# Nanobody substitutions against a Chitinophaga HPt domain-containing protein

Target, the HPt domain-containing protein from Chitinophaga: MNHEPVFEFSEHFDGEFLRQLFDGNLEHVIALFEDLYQTIPELLRAIRDDMASADWINAATKVHQLKSTVKFILKSNHPEELRRMEHQLYHIIQPLPLSDTPTISREASNIIADFHRIHLEILAARQFVLAEINRMRIYLSHPQRRH

Starting nanobody, numbered sequentially: QVQLVESGGGLVQAGGSLRLSCAVSGRGLFFNPMGWFRQAPGKEREFVAGISYAGGYTYVADSAKGRFTISRDNAKNSVYLQMDSLKPEDTALYYCAAGNFVALLRAQFPSDFDYWGQGTQVTVSS

Predicted complex (target, then binder):
Amino acid sequence: MNHEPVFEFSEHFDGEFLRQLFDGNLEHVIALFEDLYQTIPELLRAIRDDMASADWINAATKVHQLKSTVKFILKSNHPEELRRMEHQLYHIIQPLPLSDTPTISREASNIIADFHRIHLEILAARQFVLAEINRMRIYLSHPQRRH
Amino acid sequence: QVQLVESGGGLVQAGGSLRLSCAVSGRGLFFNPMGWFRQAPGKEREFVAGISYAGGYTYVADSAKGRFTISRDNAKNSVYLQMDSLKPEDTALYYCAAGNFVALLRAQFPSDFDYWGQGTQVTVSS
Repeated sequence: MNHEPVFEFSEHFDGEFLRQLFDGNLEHVIALFEDLYQTIPELLRAIRDDMASADWINAATKVHQLKSTVKFILKSNHPEELRRMEHQLYHIIQPLPLSDTPTISREASNIIADFHRIHLEILAARQFVLAEINRMRIYLSHPQRRH
Repeated sequence: QVQLVESGGGLVQAGGSLRLSCAVSGRGLFFNPMGWFRQAPGKEREFVAGISYAGGYTYVADSAKGRFTISRDNAKNSVYLQMDSLKPEDTALYYCAAGNFVALLRAQFPSDFDYWGQGTQVTVSS
């Protein structure tokens, strides 16, 4: 039986959850973290664009996905904030304008402002994902840990 | 509202190939990790392959390793399963599914996938 020391995730991550889930396959975790690192800015930008075009249903769908994306890996309040935002987006009623000009309500303006803050906070937290990838690669590069 | 639509199934001789497609309907890009499941008559649904949004992580079940390849084209909101060296045991209804990060790490629990297609039949004759 191999009892090599387990990689210890930094305080920004739920290390107990991650260790249980990937069952020691750190190369799989690295690949997924690299994919998440690339995906997060695209998803954030797509939500911003949906909100700018008053496409609240598509925005809510992507907010749901962002919630599940960050919930898994980062210790933060962001999943709860995104859950509330998702519900708020579903409750917005925006009639189609006869002139084709979108109308933004006060509630929609508040949601957009909240998302702008969350967007910046998640981009800042995204750097913890990159740092953790590097820590995992350094851990795997040590000869005694792989032999 | 997200809908997944599979295509490309059919009848093929053993040793042959098929390419399955899964199109995601809806506005804009679809960012979910995606997977393929299959269900043969009288058996439970089983995981076949999965792919992350950016395509940097892929997983293929042991029964399909070396024969099946998963890929995606995010500009088309589509996922593909290339199936080579097909065997009669591959006969099943093939489902496209969308999940989250956890689903790809576990790769075996249909309950981790939020969206499902209706399936496309693959039949491999001896």

All structures and binding outcomes here come from computed models of the complex, not from measurements.

## Trial 1: Y53→D/L104→G

Binder Y53 in CDR2 rests on target T39 and hydrogen-bonds to E42, while binder L104 in CDR3 grazes target L32. Predicted affinity falls sharply. No reliable binding pose emerges, possibly because target E42 and D35 repel the new aspartate.

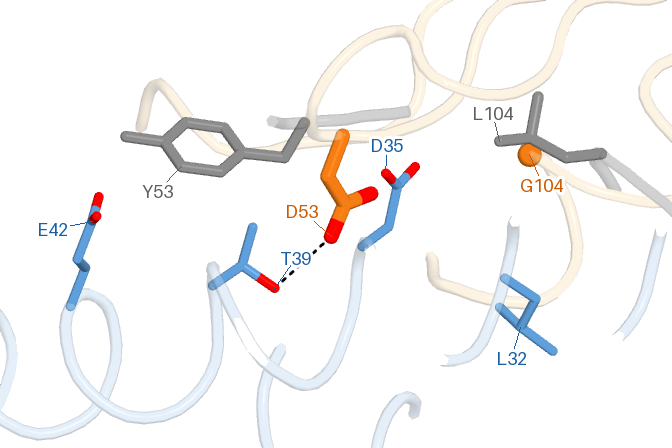
Y53→D/L104→G near target L32, T39 and E42, with old side chains gray, new ones orange and target residues blue. In every panel, a dashed line is a polar contact in that particular model; the text follows the consensus of the predictions, so the two can differ.

## Trial 2: N32→K/A54→S/L105→I

Binder N32 in CDR1 touches target Q65, A54 meets target D35, and L105 lies against target L21, L32 and F72. The variant ranks lower. Serine adds hydrogen bonds to target D35 and Q38, but lysine hardly reaches Q65 and isoleucine moves to F22. Binder F101 also leaves target F72, so lost packing may outweigh the added bonds.

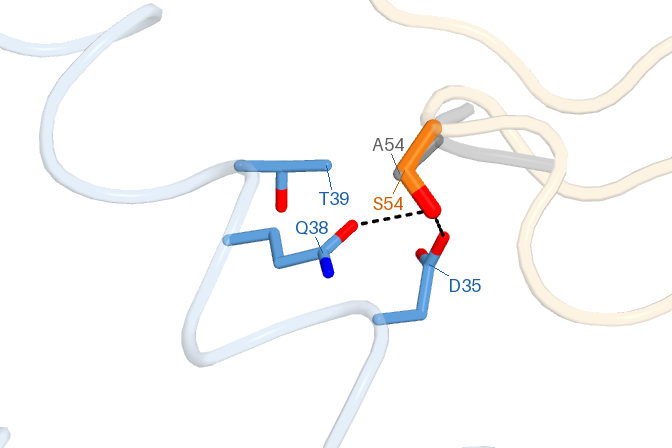
A54→S beside target D35, Q38 and T39.

## Trial 3: F31→N/Y53→R/A54→S

Binder F31 nestles among target E42, L43, A46, K62 and Q65, while Y53 and A54 cover target T39, E42 and D35. The result is far inferior by the score. Without a dependable pose, the cause cannot be traced to particular contacts.

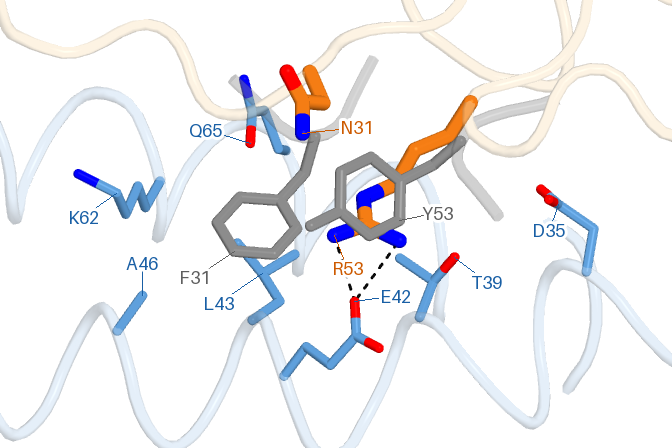
F31→N/Y53→R with target T39, E42, L43, A46 and K62.

## Trial 4: G56→D/Y57→R

The backbone of binder G56 bonds to target D35, and Y57 lies on target H28, A31 and L32. Predicted binding is greatly reduced. Arginine forms salt bridges with target E34 and D35, but aspartate sits close to D35. Repulsion there may explain why the pose shifts and binder S52 loses its hydrogen bond to that residue.

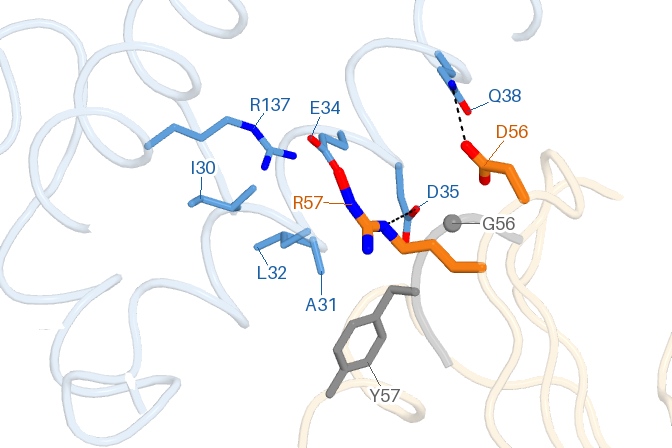
G56→D/Y57→R near target A31, E34, D35 and Q38.

## Trial 5: Y53→I/Y115→L

Binder Y53 contacts target T39 and E42, and Y115 in CDR3 brushes target T61. Predicted binding is essentially unchanged, and the incumbent stays. Isoleucine still rests on target T39 and its backbone bonds to D35, while leucine finds no stable partner. The tyrosine's bond to target E42 appears dispensable.

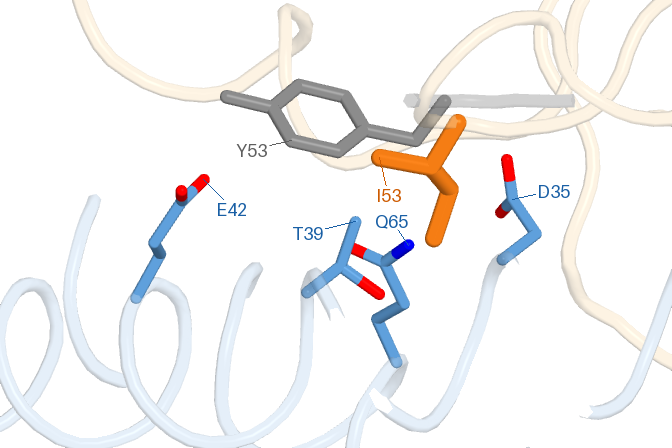
Y53→I beside target D35, T39 and E42.

## Trial 6: Y53→H/F101→Q

Binder Y53 meets target T39 and E42, while F101 occupies a hydrophobic patch of target L32, L36, F72 and I73. The variant ranks about level and is not kept. Histidine hydrogen-bonds to target T39, and glutamine touches L36, T69 and F72, suggesting that binder position 101 need not be aromatic.

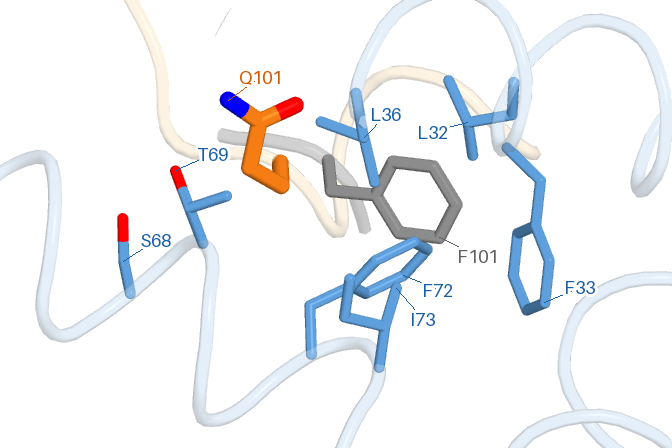
F101→Q among target L32, L36, T69 and F72.

## Trial 7: F101→D/R106→I/A107→K

In CDR3, F101 sits in the hydrophobic patch, R106 touches target L21, and A107 has no lasting contact. Predicted affinity rises, making this the incumbent. In a shifted pose, aspartate only skims target F72, isoleucine covers L21 and F22, and lysine reaches L21. Binder V102 gains target L32 and L36, and A103 gains target F72. This repacking may outweigh lost CDR1 contacts, though no substitution can be credited alone.

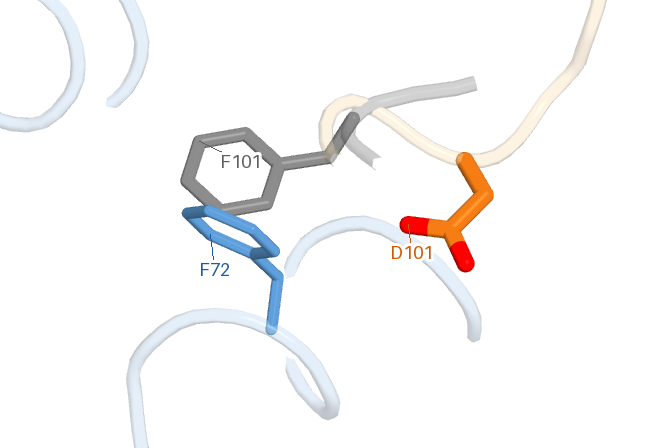
F101→D near target F72, with the old binder overlaid on the new pose.

## Trial 8: D101→G/L105→F

Binder D101 and L105 make only glancing contact with target F72 and L32, respectively. This pair ranks far lower. Glycine grazes target S68 and T69, and phenylalanine presses on F22 and L32. Binder G56 and Y57 lose contacts, so the larger ring or a more flexible CDR3 may unsettle CDR2.

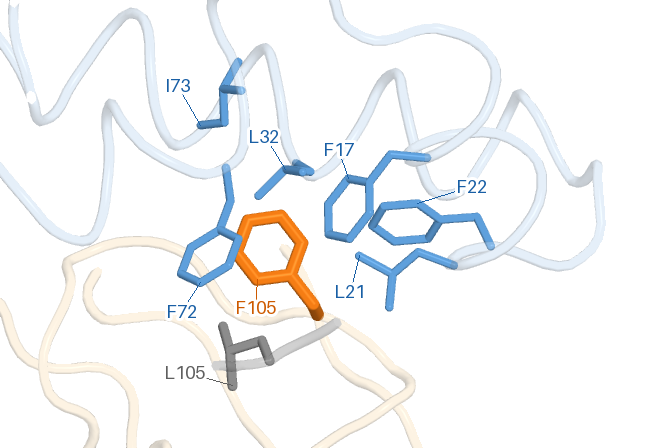
L105→F near target F22 and L32, with the old binder overlaid on the new pose.

## Trial 9: F31→H/A54→K

Binder F31 lies against target E42, L43, A46 and K62, and A54 against target D35. Predicted affinity holds roughly steady, leaving the incumbent in place. Both new residues engage target E42, histidine by a hydrogen bond and lysine by a salt bridge. Binder F30 moves onto target E42, L43 and A46, perhaps standing in for the removed ring.

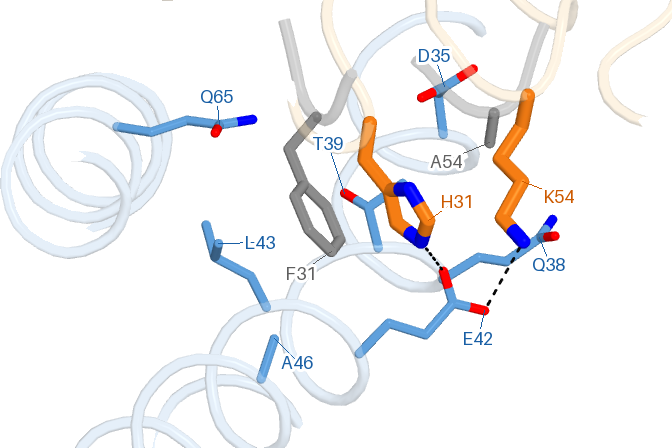
F31→H/A54→K with target D35, Q38, E42 and Q65.

## Trial 10: Y53→R/D101→W

Binder Y53 engages target T39 and E42, while D101 just reaches target F72. The variant is inferior by the score. Arginine pairs with target E42 and tryptophan leans on F72, but binder Y57 and V102 lose target L32 and L36, respectively. The added bulk may displace useful packing.

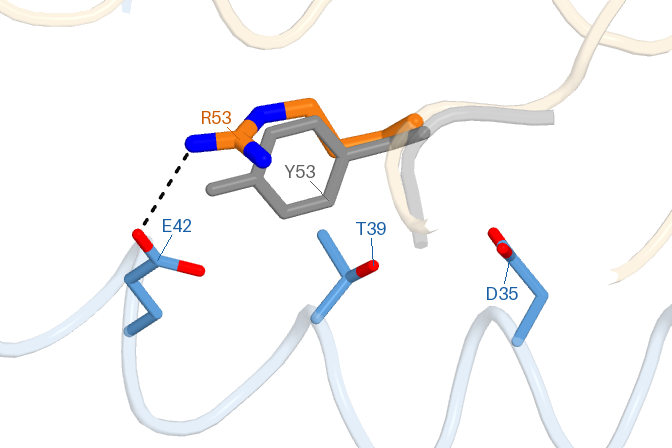
Y53→R beside target D35, T39 and E42.

## Trial 11: L29→T/L105→M/I106→L

Binder L29 in CDR1 has no stable partner, L105 grazes target L32, and I106 covers target L21 and F22. Predicted binding is reduced. Threonine brushes target K62, leucine retains L21 and F22, and methionine settles on L32. Binder V102 loses target L32, hinting at competition for that surface.

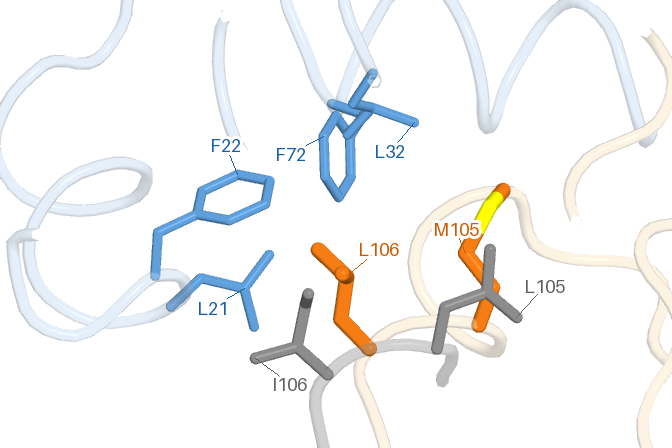
L105→M/I106→L near target L21, F22 and L32.

## Trial 12: N32→R/K107→A

Binder N32 hydrogen-bonds to target Q65, and K107 rests on target L21. Predicted affinity falls steeply. Arginine scarcely meets target Q65, alanine makes no steady contact, and binder R27 loses its salt bridge to target D55. Loosening CDR1 and CDR3 together probably accounts for the drop.

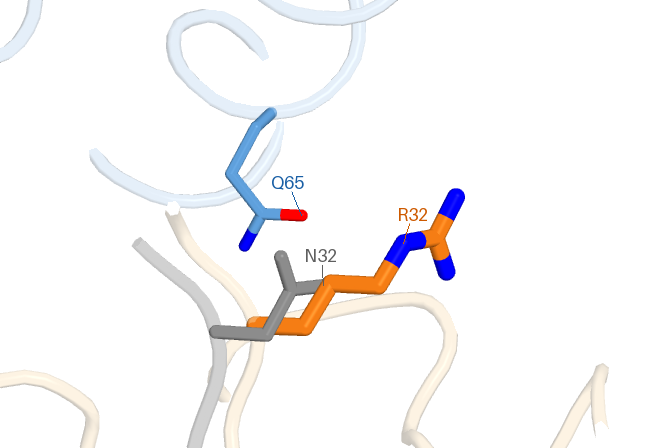
N32→R beside target Q65.

## Trial 13: G28→T/G56→K

Binder G28 in CDR1 skims target N58, T61 and K62, and G56 bonds through its backbone to target D35. Predicted binding is improved, and both substitutions carry forward. Threonine makes only light contact, while lysine keeps the backbone bond and lies along target E34 and D35. Positive charge plausibly suits this acidic patch, although the two effects are not separated.

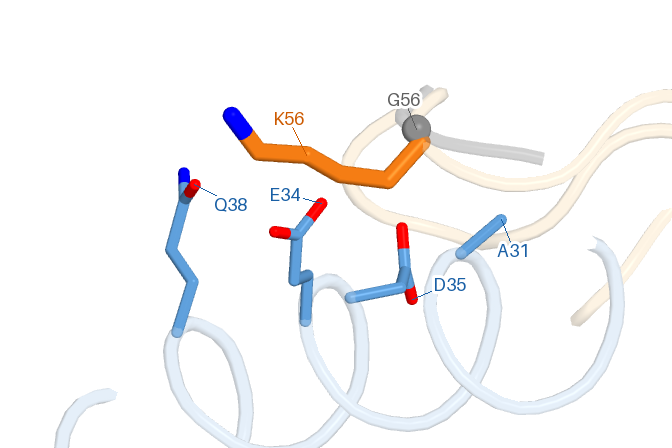
G56→K near target E34, D35 and Q38.

## Trial 14: N32→I/D101→L

In the new incumbent, N32 grazes target Q65 and D101 hydrogen-bonds to target S68. The design ranks far lower. Isoleucine contacts target Q65 and leucine contacts L36 and F72, but binder N100 and I106 lose target H64 and F22, respectively. The new hydrophobic contacts apparently fail to replace the polar bond and neighboring packing.

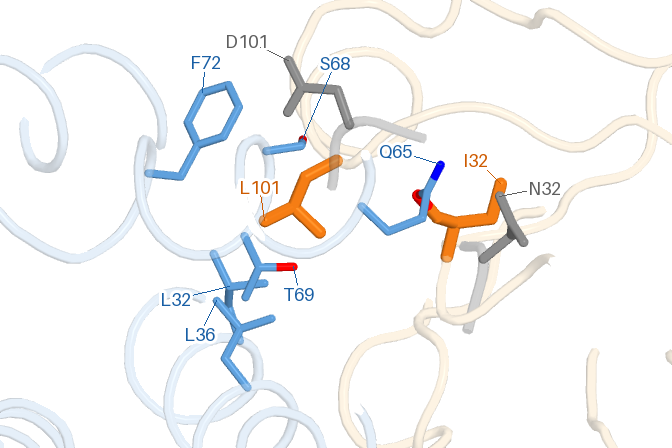
N32→I/D101→L with target L36, Q65, S68 and F72.

## Trial 15: N32→L/I106→L

Binder N32 lightly touches target Q65, and I106 sits on target L21 and F22. By the score, the variant is inferior. The leucine at 32 lies against target Q65, and the one at 106 adds target F72. These contacts do not explain the decline.

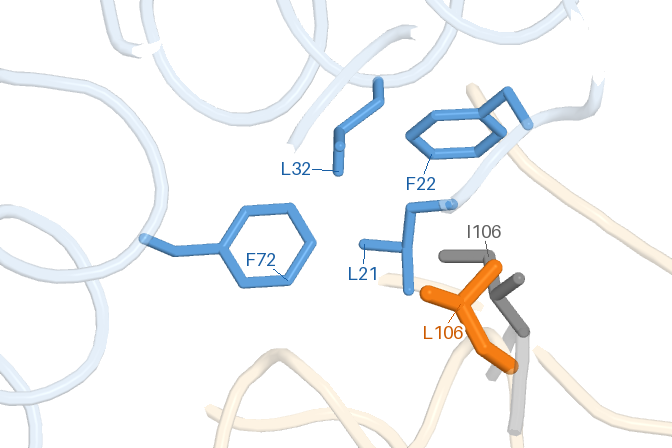
I106→L among target L21, F22 and F72.

## Trial 16: Y57→F/V102→L

Binder Y57 covers target H28, A31 and L32, and V102 touches target L32 and F72. This pair is superior by the score and joins the incumbent. Phenylalanine keeps the same partners without the hydroxyl, leucine additionally reaches target L36, and binder A103 gains target L21. Fuller hydrophobic packing is a likely reason, though either substitution could contribute.

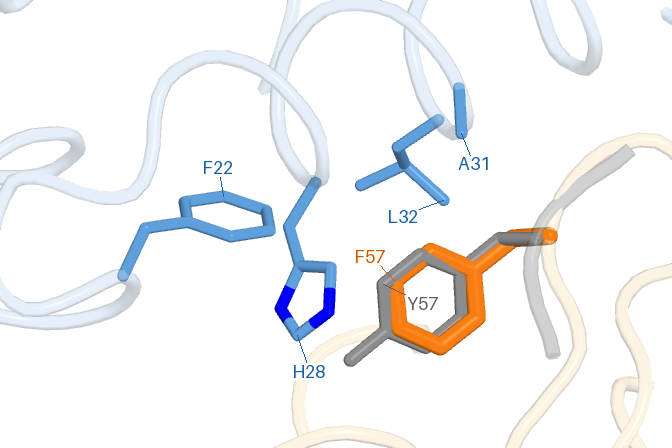
Y57→F against target H28, A31 and L32.

## Trial 17: R27→D/L102→E

Binder R27 in CDR1 brushes target N58, while L102 sits among target L32, L36 and F72. Predicted binding is strongly reduced. Neither acidic residue holds a contact, and binder K107 leaves target L21. The cost of burying a carboxylate probably keeps glutamate out of the hydrophobic patch.

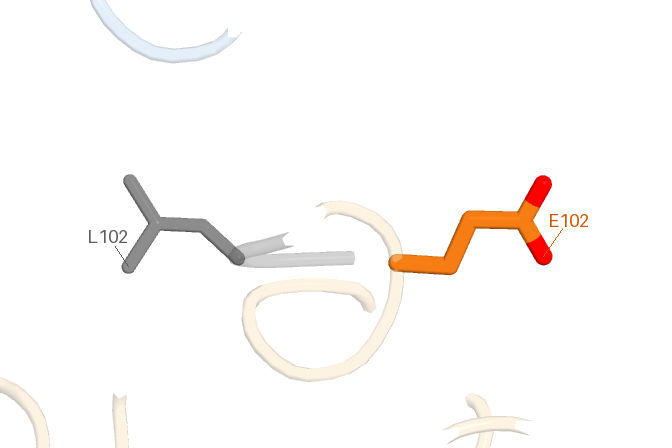
L102→E, with the old binder overlaid on the new pose and no target residue near enough to draw.

## Final design and target preferences

The best design comes from trial 16 and ranks far higher than the start. It carries G28→T/G56→K/Y57→F/F101→D/V102→L/R106→I/A107→K, and its interface is confidently predicted.

Final sequence: QVQLVESGGGLVQAGGSLRLSCAVSGRTLFFNPMGWFRQAPGKEREFVAGISYAGKFTYVADSAKGRFTISRDNAKNSVYLQMDSLKPEDTALYYCAAGNDLALLIKQFPSDFDYWGQGTQVTVSS

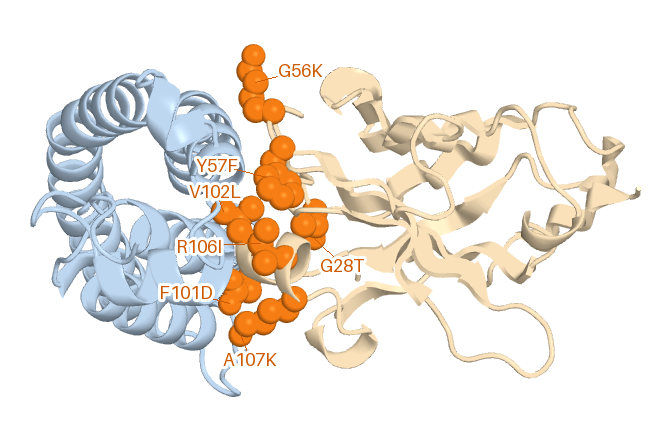
The final complex, with the target pale blue, the binder pale orange and substituted side chains as orange spheres.

The predictions favor a CDR3 that covers the target's hydrophobic helical surface, with leucine at 102 on target L32, L36 and F72, and isoleucine at 106 on target L21 and F22, supported by binder A103 and K107. Polar residues suit the adjoining edge, where binder N100 makes backbone bonds to target Q65 and S68, and D101 forms a salt bridge with target K71.

In CDR2, the models favor hydrogen bonds to target D35 from S52 and the backbone of positions 54 to 56. They also favor an uncharged residue at 53, lysine at 56 and an aromatic ring at 57. In CDR1, F31 supplies packing around target L43 and A46, and every variant replacing binder N32 ranks lower.

The predictions argue against acidic residues at binder positions 53, 56 and 102, and against trading D101 for glycine or a hydrophobic side chain once CDR3 has repacked. Because substitutions always come in groups, these single-position preferences remain inferences.